User: Which surface does this minibinder cover on its target, a histidine phosphatase family protein from a Chloroflexota bacterium?

Target: MKTLVIVRHAKSSWENPGLSDHQRPLSKRGLKDAPLMGARLAESGPPVDRVISSSATRALTTAELVTHEMGLPWDEIQIEDALYHATEEDMIDLINEQDDYLDGLMLFGHNPGMTYLVNDLSDLDLDNLPTSGVAVLQFDVNSWSEIGDGIALAAEIDYPKKDR

Starting binder: SEEEREENDEIARGLLKVLRDALEYIKRLPGVDEKHIVRLEHQLKVVEEARKSGSEEAYEEYIRAYREGKRVLREVKEEVRRRARRQ

Modelled complex:
């Protein structure tokens, strides 16, 4: 059983002229939503053995806030430039390379790639994974190299404004 | 407004938790340059003082202090890696 947690970064700000897209920070809304979703993930408790984030400021900050709320080693997030505006194919390649002793993997990245990735790996058929949106996918496989050969056995989505 | 001040305070508390844990982490490292501890402690004070002021503009100070604190942590990790490579 492999668990994949897919996270679109929290809402970012456009109020900082002179910063590159890569440097764009989270908005006030994003700074509230990230720890909120971290607390929800802590409550539901999916297995997470490795956290990988896009190098973009907005993704890495989201990852730091989420993993801190989950009690995970937030200071050991693996930073991957390849996740910066990655396609779903790029992300599946990265997932396929992960060590098979890992039971759970959590990725932080960007749309549209994150929405396409969820739809390629599950039957959720999303129009859009919202900012701070989280998809938790479970696969009945023994190797990360098998991700993408079929779809998840179970898939759930959550996001800040979802009714609880 | 009062709601905006409460929102900014919630954000500050979240960022302070991360920065405080980062400070405790670097303090435990053997041989860490004291300047990094002082720099990170300063950013914590910046957030705490901005929080006390209740300014609606404090958000920008929180983000700047958080970014600077993370830069300190990155520099410490690079120094640790550099020392490990020499062994």
């Amino acid at each position: 059983m492999k668990t994949l947690v897919i996270v679109r970064h929290a809402k970012s700000s456009w109020e900082n002229p002179g910063l590159s897209d890569h440097q764009r920070p989270l908005s006030k809304r994003g700074l509230k939503d990230a720890p909120l979703m971290g607390a929800r993930l802590a409550e539901s408790g999916p297995p997470v053995d490795r956290v990988i984030s896009s190098s973009a400021t907005r993704a890495l900050t989201t990852a730091e806030l989420v993993t801190h709320e989950m009690g995970l080693p937030w200071d050991e997030i693996q930073i991957e430039d390849a996740l910066y505006h990655a396609t779903e194919e790029d992300m599946i390649d990265l997932i396929n390379e992960q060590d098979d002793y890992l039971d759970g993997l959590m990725l932080f990245g960007h749309n549209p790639g994150m929405t396409y990735l969820v739809n390629d790996l599950s039957d959720l058929d999303l129009d859009n994974l919202p900012t701070s949106g989280v998809a938790v996918l479970q696969f009945d496989v023994n190797s990360w190299s098998e991700i993408g050969d079929g779809i998840a056995l179970a898939a759930e989505i959550d996001y800040p404004k979802k009714d609880r | 407004s009062e709601e905006e001040r409460e929102e900014n305070d919630e954000i500050a508390r979240g960022l302070l938790k991360v920065l405080r844990d980062a400070l405790e982490y670097i303090k435990r490292l053997p041989g860490v340059d004291e300047k990094h501890i002082v720099r990170l402690e300063h950013q914590l004070k910046v957030v705490e003082e901005a929080r006390k002021s209740g300014s609606e503009e404090a958000y920008e100070e929180y983000i700047r202090a958080y970014r600077e604190g993370k830069r300190v942590l990155r520099e410490v990790k690079e120094e640790v890696r550099r020392r490990a490579r020499r062994q």

Advisor: The binder's first and third helices cover two target helices, one bearing Lys28, Leu31 and Lys32, the other Glu64, His68 and Glu69, plus loops including Trp74 and Asp75. All structures and outcomes here are computed, not measured, and may be mistaken.

User: With the starting binder as the working design, how do D21I and R67F together alter the interaction?

Advisor: It is predicted to be greatly diminished. Binder Asp21 hydrogen-bonds to target His68 and rests against Trp74, while binder Arg67 has no consistent contact. Isoleucine cannot make that bond, but the variant has no reliable placement, and either substitution could be responsible.

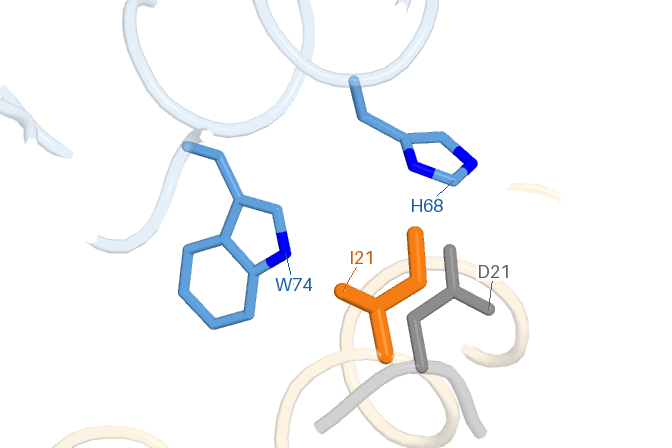
D21I near target His68 and Trp74, with the old side chain gray, the new one orange and target residues blue. Throughout, dashed lines are the polar contacts of just the one model drawn; a bond that most other predictions lack is treated as absent in the text.

User: Would I regret ordering Y66S?

Advisor: Probably; predicted binding gets much worse. Tyr66, on the binder's third helix, hydrogen-bonds to target Glu64. Serine keeps a hydroxyl but is presumably too short to reach, and no dependable complex emerges.

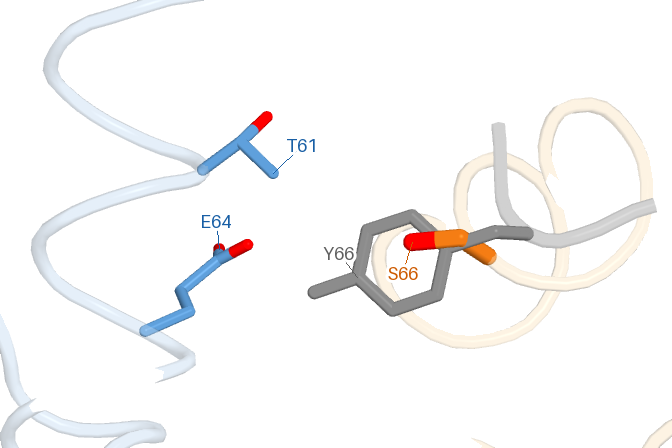
Y66S beside target Thr61 and Glu64.

User: Does Y66H impair binding?

Advisor: Yes, severely in the prediction, with the docking again uncertain. Histidine is aromatic and can donate a hydrogen bond, but may lack tyrosine's reach toward target Glu64.

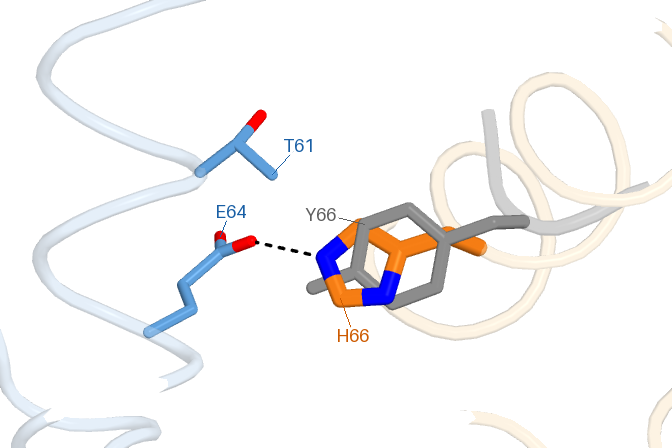
Y66H with target Thr61 and Glu64.

User: Does Y59Q with I63L give the target a stronger partner?

Advisor: No, a far weaker one is predicted, without a settled pose. Binder Tyr59 lies against target Ser27, Lys28 and Leu31 and hydrogen-bonds to the backbone of Leu26 and Lys28; binder Ile63 also touches Leu31. Losing the ring is a plausible cause, though the substitutions cannot be separated.

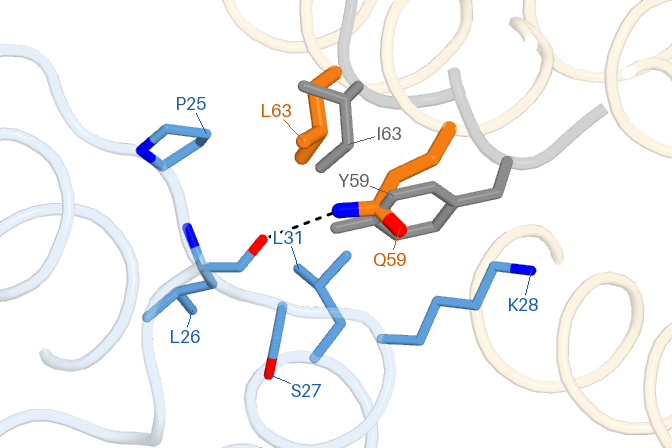
Y59Q and I63L near target Ser27, Lys28 and Leu31.

User: Is I63G expected to enhance or reduce affinity?

Advisor: It is expected to enhance it, so Gly63 joins the working design. The position loses its contact with target Leu31, and binder Lys77 stops packing on target Asp75, but binder Leu15 now meets target Leu65. Removing bulk may let the helices settle differently, outweighing glycine's usual cost in a helix.

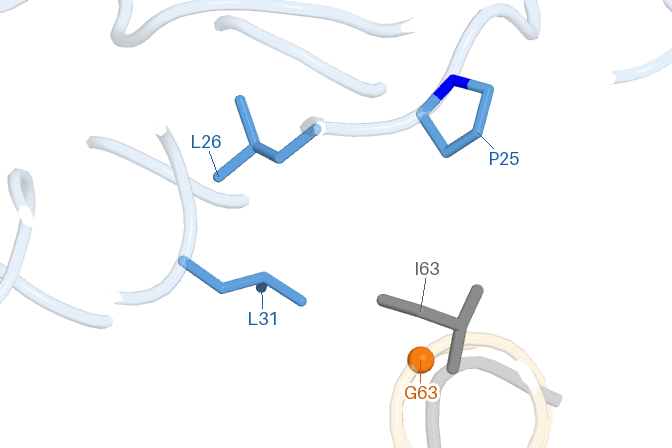
I63G near target Pro25, Leu26 and Leu31.

User: What's I11W likely to do to binding?

Advisor: Likely diminish it sharply. Ile11, on the binder's first helix, nestles against target Lys28 and Leu31. The modelled binder shifts to another pose, where Trp11 touches target Asn111, Pro112, Thr115 and Tyr116 and hydrogen-bonds to Asn128. Tryptophan may be too large for the original site.

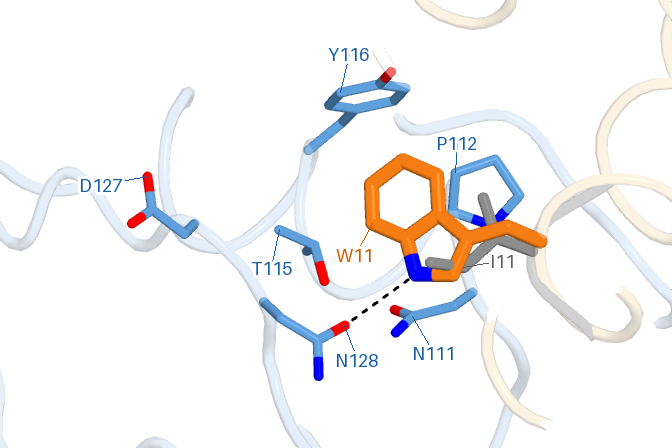
I11W near target Asn111, Pro112, Thr115, Tyr116 and Asn128, with the old binder overlaid on the new pose.

User: How does Y59W alter the interaction?

Advisor: It is predicted to be enhanced, and Trp59 is carried forward. In the working design, binder Tyr59 touches only target Lys28, whereas tryptophan covers Ser27, Lys28 and Leu31. Its broader ring probably buries more of this patch.

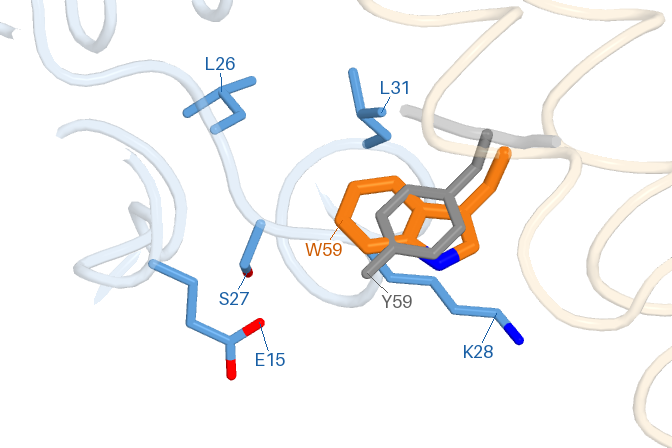
Y59W beside target Ser27, Lys28 and Leu31.

User: Would I regret ordering D21Y with R74I?

Advisor: Probably; computed binding falls steeply, and the pose is unresolved. Tyrosine replaces the binder aspartate bonded to target His68, while binder Arg74 has no regular contact to lose. That points toward position 21, though this round cannot isolate it.

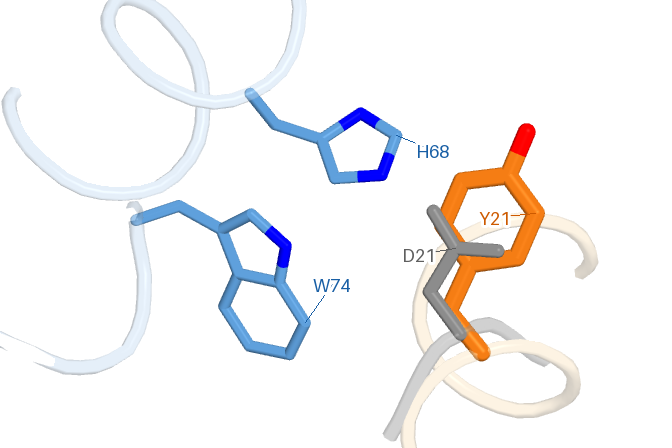
D21Y near target His68 and Trp74, with the variant overlaid on the earlier design's pose.

User: Does K70P impair binding?

Advisor: Yes, it is predicted to be badly impaired. Binder Lys70 forms a salt bridge with target Glu64; proline only packs against Glu64 and Trp74. Binder Arg74 and Lys77 gain salt bridges, but binder Leu15, Trp59 and Arg67 lose target Leu65, Leu31 and Pro25, respectively. Proline probably distorts the third helix.

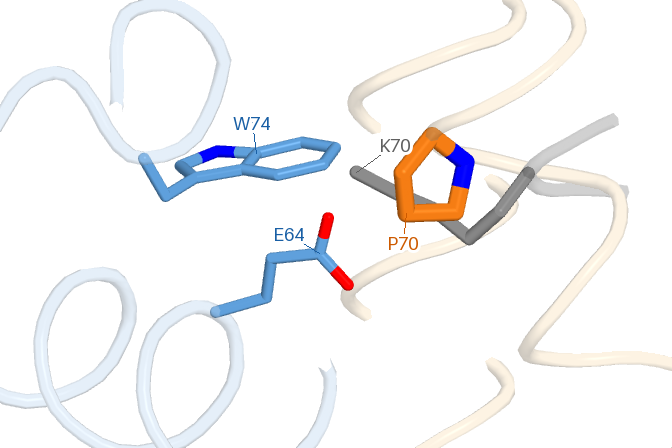
K70P beside target Glu64 and Trp74.

User: Does I11M make a stronger partner?

Advisor: No, a much weaker one by prediction, with no trustworthy placement. Binder Ile11 sits against target Lys28, Leu31 and Lys32. Methionine is also hydrophobic, so isoleucine's compact, branched shape seems to matter.

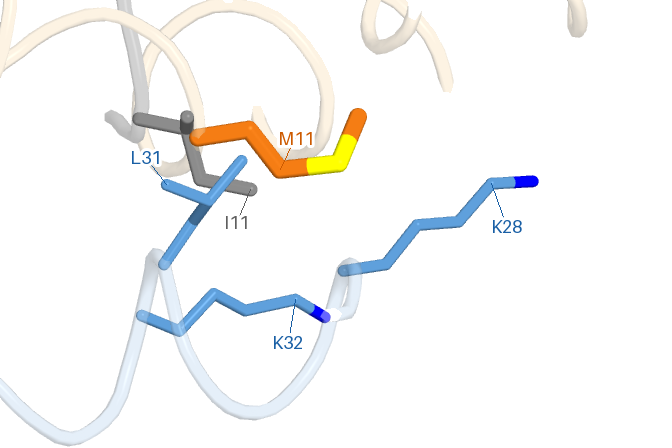
I11M near target Lys28, Leu31 and Lys32.

User: Should Y66A enhance or reduce affinity?

Advisor: A large reduction is expected, and no convincing complex forms. Alanine removes both the ring and the hydroxyl that bonds to target Glu64. Together with serine and histidine, this suggests the site needs tyrosine's full length and polar tip.

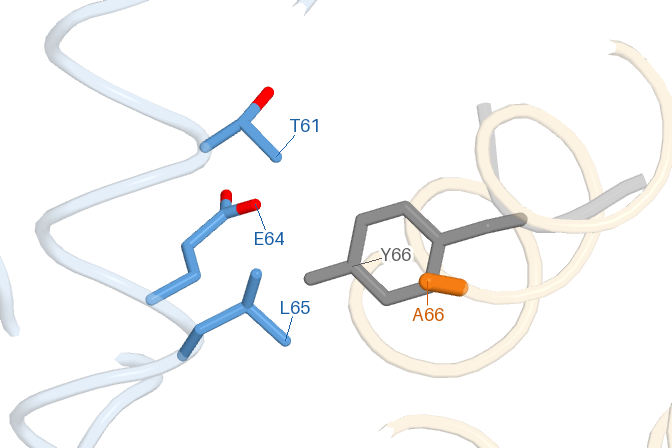
Y66A near target Thr61, Glu64 and Leu65.

User: What's A22L likely to do?

Advisor: Likely diminish binding. Alanine and leucine both touch target Trp74 from the binder's first helix, but binder Trp59 loses target Ser27. The extra bulk may nudge the binder out of position.

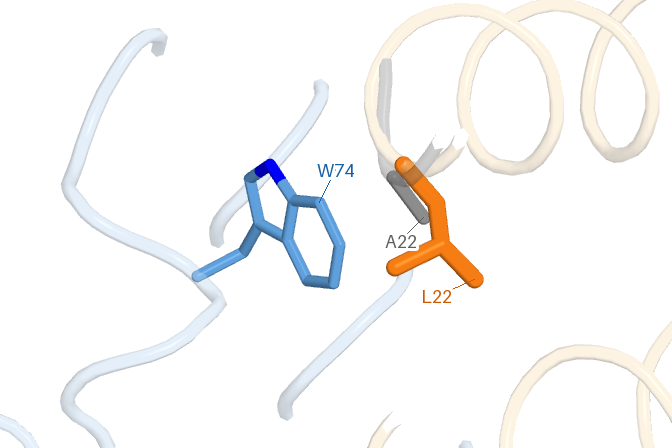
A22L beside target Trp74.

User: How does Y25L alter the interaction?

Advisor: The modelled interaction is enhanced, and Leu25 enters the working design. Binder Tyr25 only grazes target Asp75, whereas leucine packs against it. The smaller side chain may fit this loop more snugly.

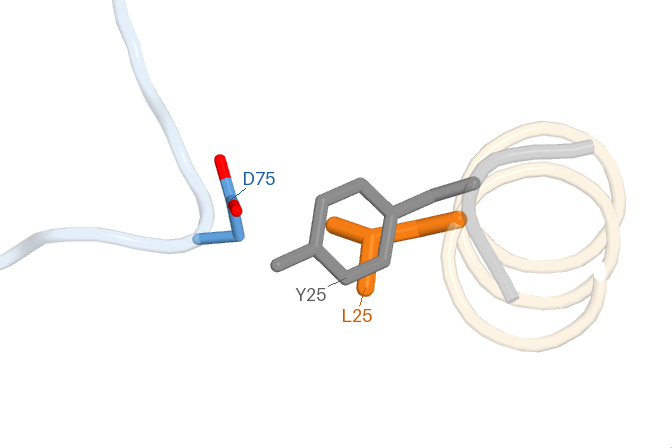
Y25L beside target Asp75.

User: Is W59H something I'd regret?

Advisor: Probably; predicted binding is far worse. Of tryptophan's target contacts, Ser27, Lys28 and Leu31, histidine keeps only Lys28. Binder Glu7 gains packing on Lys28, but binder Leu15 loses Leu31. The smaller, more polar ring apparently covers too little.

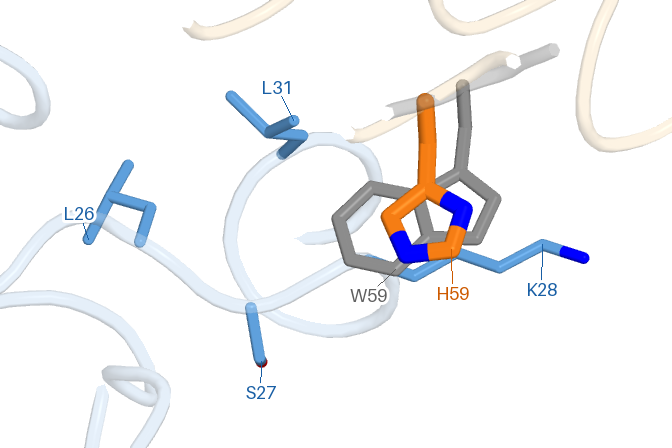
W59H near target Ser27, Lys28 and Leu31.

User: Does D21W impair binding?

Advisor: Yes, heavily in the prediction, leaving the pose undetermined. Binder Asp21 bonds to target His68 and touches Trp74. This unaccompanied substitution suggests a small hydrogen-bond acceptor suits the spot better than a bulky group, consistent with both earlier rounds at this position.

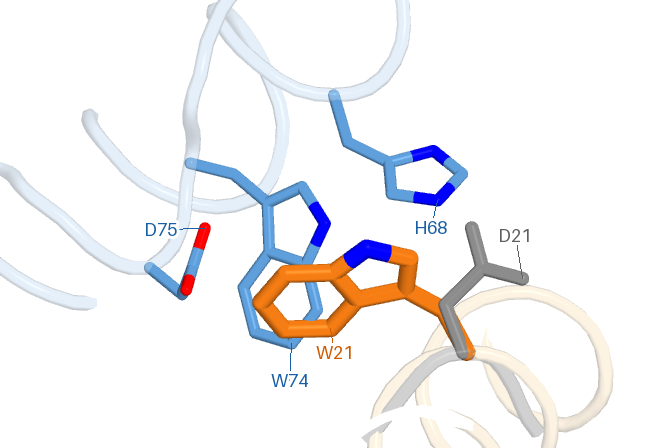
D21W near target His68, Trp74 and Asp75, with the variant overlaid on the earlier design's pose.

User: Does G14V with K70M make a stronger partner?

Advisor: Yes, a stronger one is predicted, and both are kept. Binder Val14 reaches target Pro35, where glycine has no lasting contact. Binder Met70 retains lysine's packing on target Glu64 and Trp74 without the salt bridge. Binder Lys17, Arg67 and Arg74 gain packing on target His68, Thr57 and Leu60, respectively, while binder Ile11 loses target Lys32. Added nonpolar contact may explain the improvement, but neither substitution can be credited alone.

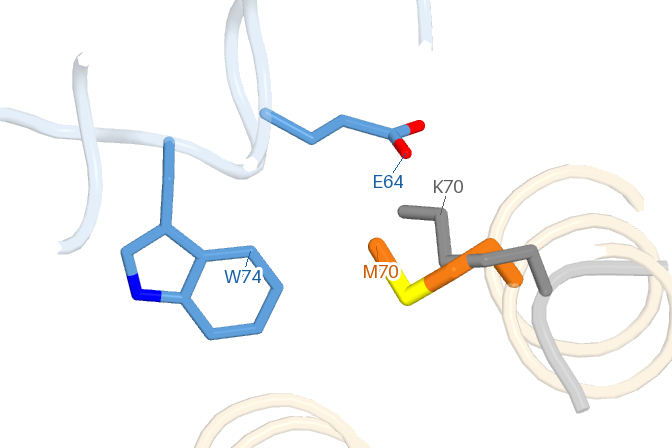
K70M beside target Glu64 and Trp74.

User: Which design is best overall, and what does this target want?

Advisor: The best combines G14V, Y25L, Y59W, I63G and K70M. Its modelled interface is confident, and its predicted binding is far better than at the start.

Final binder: SEEEREENDEIARVLLKVLRDALELIKRLPGVDEKHIVRLEHQLKVVEEARKSGSEEAWEEYGRAYREGMRVLREVKEEVRRRARRQ

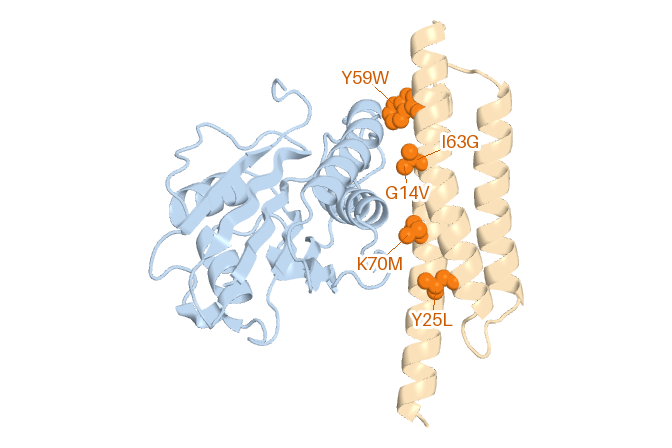
The final complex, with the target pale blue, the binder pale orange and side chains differing from the start as orange spheres.

The predictions favor a binder with compact, branched Ile11 and broad, aromatic Trp59 against target Lys28 and Leu31, and Gly63 leaving room nearby. They favor hydrogen bonds from binder Asp21 to target His68 and from binder Tyr66 to target Glu64. Around target Trp74 and Asp75, small Ala22 and medium-sized Leu25 suit the binder, while its Val14 and Met70 are supported as a pair. Salt bridges from binder Glu7, Arg74 and Lys77 complete the interface, though their importance is not isolated.

The predictions argue against methionine or tryptophan at binder position 11, bulk at 21 or 22, a small polar ring at 59, shorter side chains at 66, and proline at 70.